Redesigning a minibinder against a snaclec A7-like protein

The binder covered a patch of snaclec A7-like, from Asterias, formed by one face of a helix and the neighboring strand and loops. The target sequence may represent one domain of the protein, and the minibinder had 83 residues.

Target sequence: MAAMTGMGVDAECATPYCPPPWHGFEGNCYQFIDLQKSWLEAEKYCQMLSHPGKMVHLASIHSSKEDAFIGSLVKSLKHSKKTKADKGESYWIGYHDIGHESVHQWVDETAAVYCNWATGEPNNNPESENCVEKYKQYASQKWNDFDCNAKRQFVCKL

Starting binder: QDENYELEQEDGSIWVIFKDGARVRYKPEDDGKYLLLVQLAPGQTVELPSGEILESQALLEFSSKEEALKNMEKFVEQIKEQQ

A model of the two together, with the target as the first chain:
Amino acid sequence: MAAMTGMGVDAECATPYCPPPWHGFEGNCYQFIDLQKSWLEAEKYCQMLSHPGKMVHLASIHSSKEDAFIGSLVKSLKHSKKTKADKGESYWIGYHDIGHESVHQWVDETAAVYCNWATGEPNNNPESENCVEKYKQYASQKWNDFDCNAKRQFVCKL
Amino acid sequence: QDENYELEQEDGSIWVIFKDGARVRYKPEDDGKYLLLVQLAPGQTVELPSGEILESQALLEFSSKEEALKNMEKFVEQIKEQQ
């Protein structure tokens, strides 16, 4: 597989440059945001990071490799800030079924070709559980649908 | 040009972006509010209008263009002092 790297100006390197504080993986850049926001507020925050021609959204995930990378990034950057009462510290990703009951989609409108639901998810209970979080605490970091108004940390993708 | 540069966008946004990754964005909103995004490089701090010390990032909202731009200037100056 041809690797895309941002290591130089060589024409054979196709990995985009990710300036600090962004972290690169396979052609995209990611940033973990250590703020507590509702899903919509988190998406607005990510969009505020956009530059002309470089739209930023809550992270979409299209493979187990990308899923694992995001999980590793969050674990390496999340500093246990005290709210240790959190049962299964979670963070928002860009998956949701707002306006399309039980039909989940990525907020960045990329194809929904991969998922990593926790056992029994999504359950869509109660009605406002239209937004998707990843569980941070477990190695698998499975996905859960949850109340979009809940405050969570989140990952932005460029 | 040295440690930072400015960028203006058609939506009225003004960015100041630092070489170390710190950045500040002013953005006027259609609803008459004005947003300031602040992201600091590791180890940097700025004083928020509340008097609290910010160590990471924030998205602030103002109802006054003048106040938003004044705070943007303060944040930029504080970050410059930590370059």
């Amino acid at each position: 597989m041809a690797a895309m790297t941002g290591m130089g100006v060589d024409a054979e390197c196709a990995t985009p440059y990710c300036p600090p504080p962004w972290h690169g993986f396979e052609g995209n850049c990611y940033q973990f945001i250590d703020l507590q926001k509702s899903w919509l507020e988190a998406e607005k925050y990510c969009q505020m990071l956009s530059h002309p021609g470089k739209m930023v959204h809550l992270a979409s995930i299209h493979s187990s490799k990308e899923d694992a990378f995001i999980g590793s990034l969050v674990k390496s950057l999340k500093h246990s800030k005290k709210t240790k009462a959190d049962k299964g510290e979670s963070y928002w990703i860009g998956y949701h079924d707002i306006g399309h009951e039980s039909v989940h989609q990525w907020v960045d409108e990329t194809a929904a070709v991969y998922c990593n639901w926790a056992t029994g998810e999504p359950n869509n209970n109660p009605e406002s559980e239209n937004c998707v979080e990843k569980y941070k605490q477990y190695a698998s970091q499975k996905w859960n649908d949850f109340d979009c108004n809940a405050k969570r940390q989140f990952v932005c993708k460029l | 040009q040295d440690e930072n540069y400015e960028l203006e966008q058609e939506d009225g946004s003004i960015w100041v972006i630092f070489k170390d990754g710190a950045r500040v964005r002013y953005k006027p909103e259609d609803d008459g509010k004005y947003l300031l995004l602040v992201q600091l490089a590791p180890g940097q701090t700025v004083e928020l209008p509340s008097g609290e010390i910010l160590e990471s990032q924030a998205l602030l909202e103002f109802s006054s263009k003048e106040e938003a731009l004044k705070n943007m200037e303060k944040f930029v100056e504080q970050i410059k002092e930590q370059q």

All structures and outcomes here were computed, so statements about binding are predictions and not measurements.

In the starting model, the binder's strands lay against Y45, M48 and L49 of the target helix, with polar contacts around the edges. Each mutant was built from the best design so far, called the current lead, and compared with it.

The L35M replacement was predicted to be harmless but no improvement, and was not kept. Binder L35, on strand 3, had rested against target M48, and the flexible methionine also reached K44. Meanwhile, binder R23 lost its hydrogen bond to the backbone of target P20.

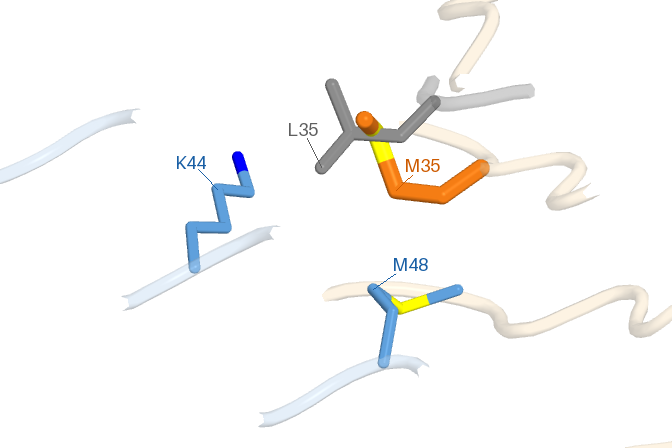
L35M beside target K44 and M48, with the old side chain gray, the new one orange and target residues blue. In every panel, a dashed line is a polar contact in that particular model; the text follows the consensus of the predictions, so the two can differ.

For R23H+L37I+A58K, predicted affinity decreased sharply. Binder R23, on strand 2, had bonded to target P20, while L37, on strand 3, had nestled among Y45, M48 and L49, and A58, on strand 6, had grazed Y45. The mutant could not be placed reliably, and no single replacement could be blamed.

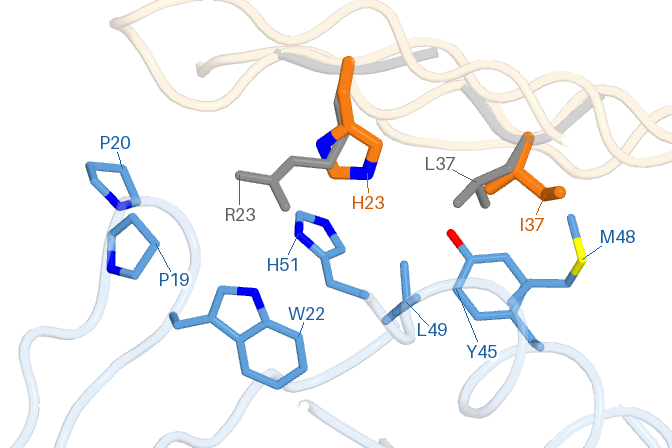
L37I and R23H, overlaid on the earlier pose, near target P20, Y45, M48 and L49.

Q39E was computed to be strongly unfavorable. Binder Q39, on strand 3, had formed hydrogen bonds with target Q31 and Y45, whereas the mutant had no dependable binding mode. Glutamate adds a charge and lacks glutamine's hydrogen bond donor, which this version of the interface may have accommodated poorly.

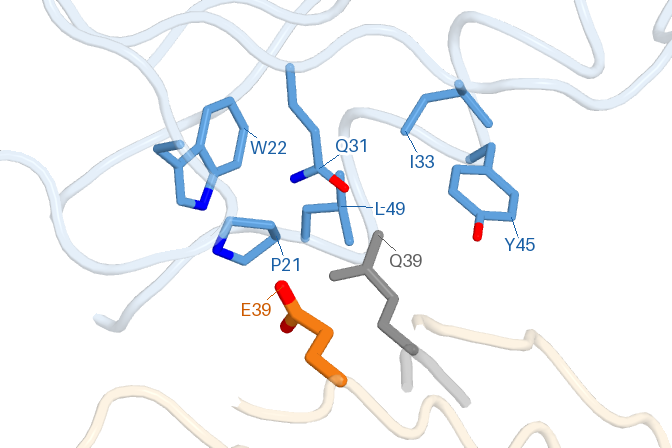
Q39E near target Q31, I33 and Y45.

With A58E, predicted affinity was essentially unchanged. The alanine had only brushed target Y45, while the glutamate formed a salt bridge with K37 in a target loop. Exposed ion pairs often gain little because both partners must shed water, which may explain the result. The starting design remained the current lead.

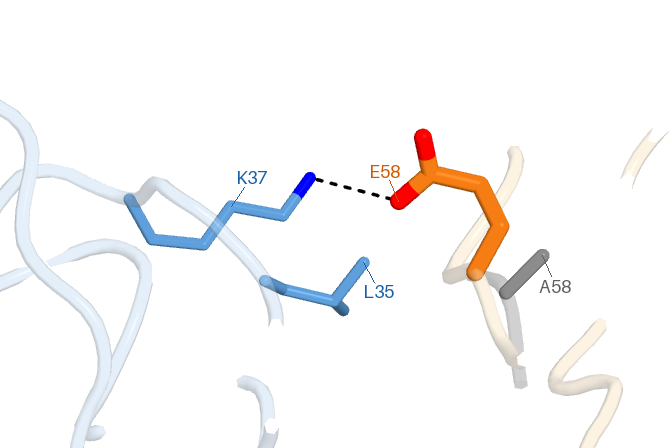
A58E beside target L35 and K37.

The K27F mutant was expected to be a much weaker binder. Binder K27, on strand 2, had lain against target M48, but the mutant's position on the target was uncertain. A rigid ring may have fitted poorly where lysine could bend along the methionine and keep its charge in water.

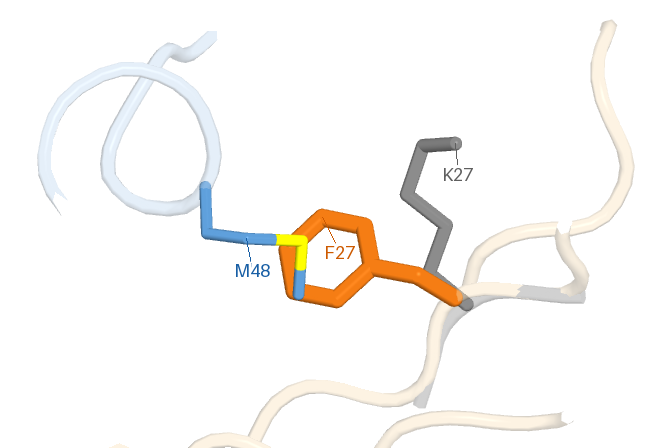
K27F, overlaid on the earlier pose, beside target M48.

K27I+L37I+Q39L was predicted to be very harmful. It altered binder side chains that had touched target M48, Y45 and L49, and removed the group that bonded to Q31 and Y45. No reliable complex emerged, so these effects could not be separated.

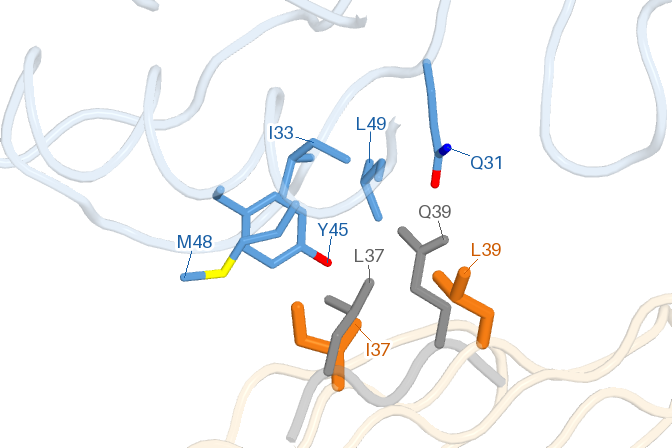
L37I and Q39L near target Q31, Y45, M48 and L49.

Predicted affinity fell steeply with R23M. Methionine could not supply the arginine's hydrogen bond to the target P20 backbone, and the docking became uncertain. However, L35M had lost that bond without penalty, so the nonpolar replacement itself may have been the problem.

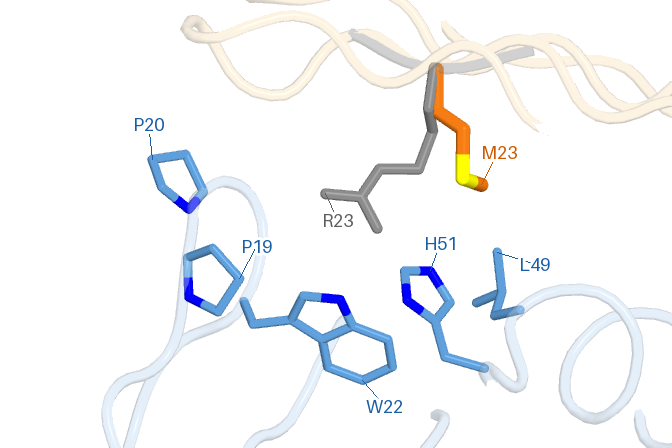
R23M, overlaid on the earlier pose, near target P20, L49 and H51.

L37V was computed to be highly unfavorable. The binder's leucine had spanned target Y45, M48 and L49, and the mutant had no trustworthy placement. Valine is shorter and branches next to the backbone, so it probably could not fill the same space.

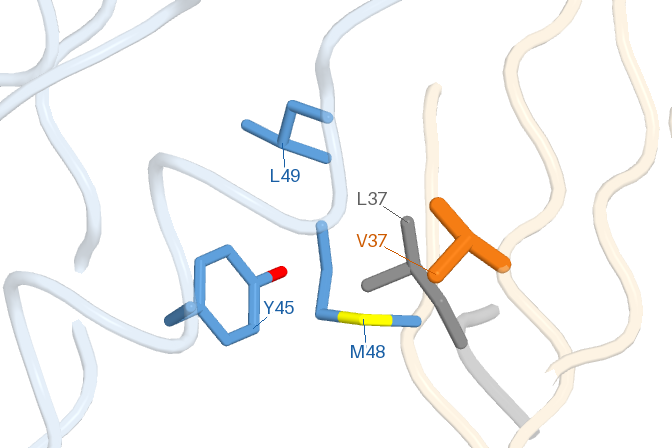
L37V facing target Y45, M48 and L49.

The R25K+Q39E+Q57A mutant was expected to be a weaker binder. Binder R25, on strand 2, had lain against target M48 and bonded to its backbone, while Q57, on strand 6, had covered target I33, L35 and Y45. The new contacts were uncertain. Q39E alone had fared even worse, so the other replacements could not be judged individually.

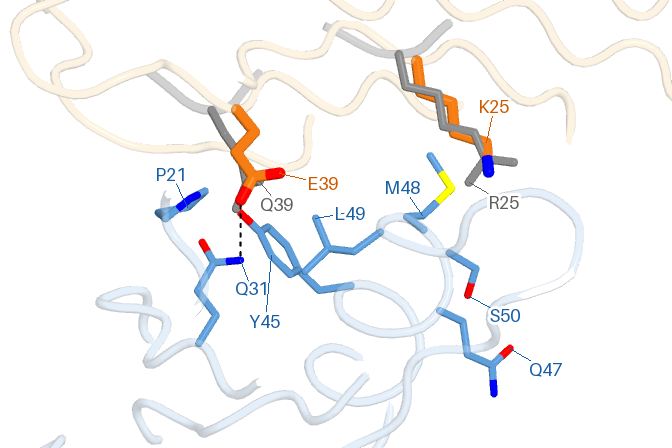
Q39E and R25K near target Q31, Y45 and M48.

L35V was predicted to be harmful, and its complex could not be modelled with confidence. Since leucine and methionine at this binder position both reached target M48, valine may simply have been too short.

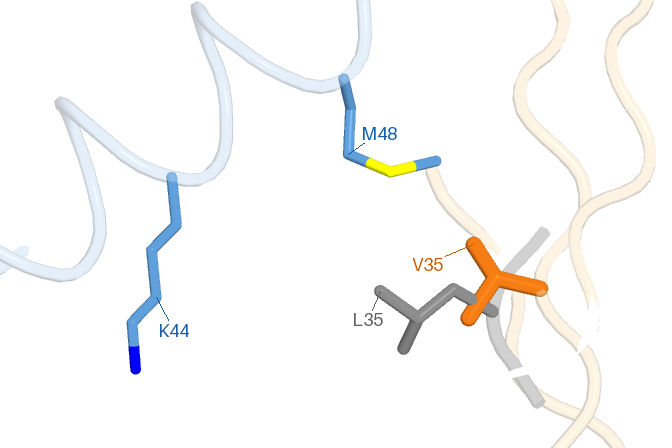
L35V beside target K44 and M48.

For L37I alone, predicted affinity dropped sharply, and no clear binding mode remained. Isoleucine matches leucine in size but branches like valine, suggesting that shape mattered against target Y45, M48 and L49. This replacement could have been enough to account for the losses in both earlier combinations containing it.

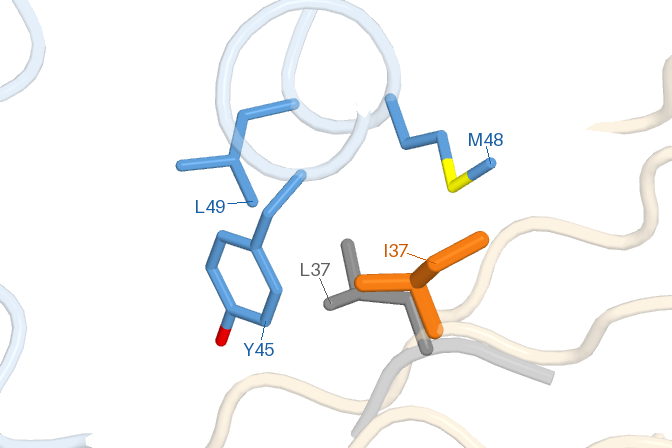
L37I facing target Y45, M48 and L49.

Q57K+A58E+N71T was computed to be favorable and became the current lead. Binder K57 retained the glutamine's contacts with target I33, L35 and Y45, and E58 paired with target K37. T71, in helix 1, made no lasting target contact, like the asparagine before it. Binder L35 and L59 now also touched target K44, while R23 lost its bond to P20. A58E alone had been neutral, so the gain presumably required another replacement or the combination.

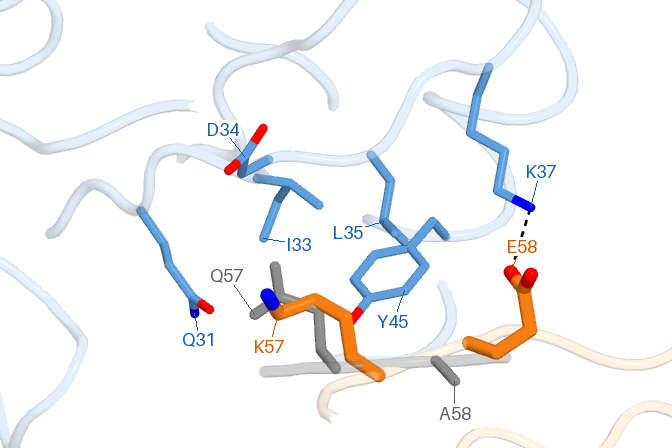
Q57K and A58E near target I33, L35, K37 and Y45.

L59I was predicted to be harmful and was discarded. Binder L59, on strand 6, had touched target K44, Y45 and M48, but isoleucine kept only Y45 and M48. Although binder L37 picked up contact with target L49, branching near the backbone apparently cost useful reach along the helix.

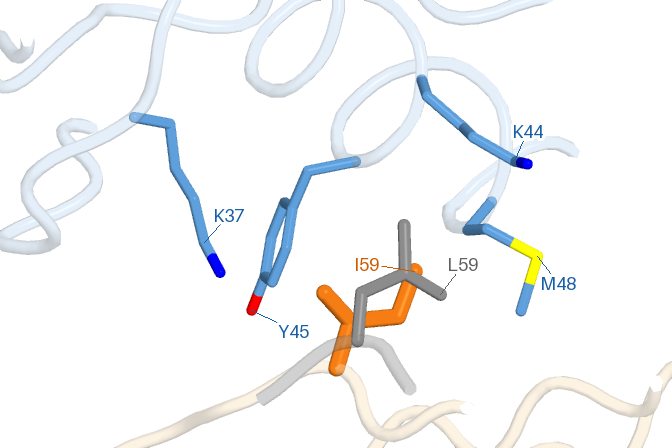
L59I beside target K44, Y45 and M48.

With R23Q, predicted affinity increased, and this mutant became the current lead. The arginine had by then only skimmed target H51, and the glutamine only skimmed L49. Elsewhere, binder W15 gained contact with target P52, and binder R25 and L37 with L49, while binder Q9 left P52 and binder E29 lost its salt bridge to K44. A smaller polar residue may have let its neighbors settle better, although the earlier methionine and histidine had been tried in a different background.

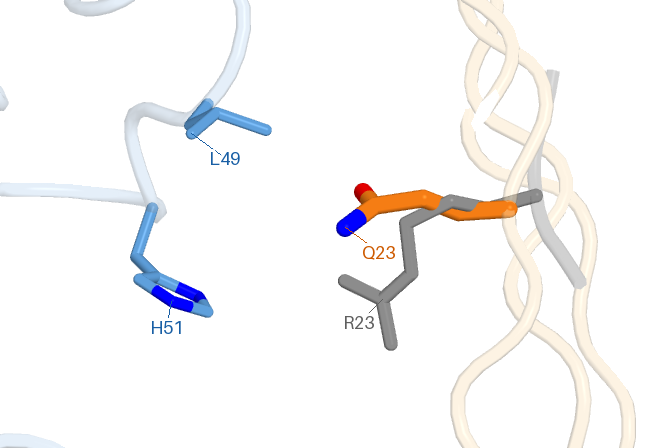
R23Q near target L49 and H51.

Q39E, added to this current lead, was predicted to be helpful and was kept. The glutamine had bonded to target Q31 and Y45 and leaned against Y45, whereas the glutamate kept only a hydrogen bond to Y45. A carboxylate is a good acceptor for a tyrosine hydroxyl, but the contacts did not explain why a replacement so unfavorable in the starting design now helped. Its effect evidently depended on the surrounding sequence.

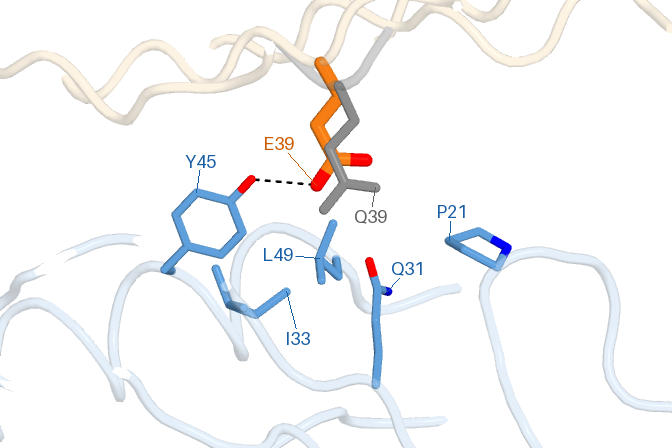
Q39E near target Q31, I33 and Y45.

The best design overall was therefore R23Q+Q39E+Q57K+A58E+N71T, which was expected to be a much stronger binder than the start. In its confidently modelled interface, binder E29 again paired with target K44, R25 bonded to the backbone of target M48 and S50, and K57 rested only on target L35.

Final binder: QDENYELEQEDGSIWVIFKDGAQVRYKPEDDGKYLLLVELAPGQTVELPSGEILESKELLEFSSKEEALKTMEKFVEQIKEQQ

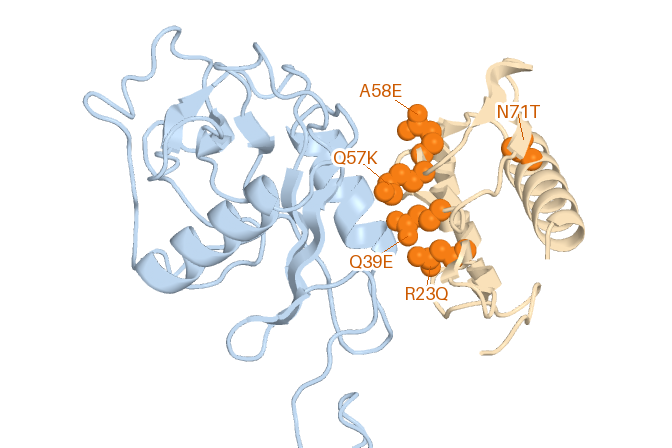
The final complex, with the target pale blue, the binder pale orange and the side chains that differ from the start as orange spheres.

The predictions favored a binder that covered target Y45, M48 and L49 with well-fitted nonpolar side chains: leucine at binder positions 37 and 59, and leucine or methionine at 35. Around these, the best model placed binder R25 and K27 against target M48, W15 against H51 and P52, K57 against target L35, and glutamates at 29 and 58 opposite target K44 and K37, though E58 gave no predicted gain alone. Binder position 39 suited a hydrogen bond partner for target Y45, with glutamate favored only after the other replacements, and position 23 suited glutamine in the improved background. The predictions argued against side chains branched next to the backbone at binder positions 35, 37 and 59, phenylalanine at 27, and methionine at 23.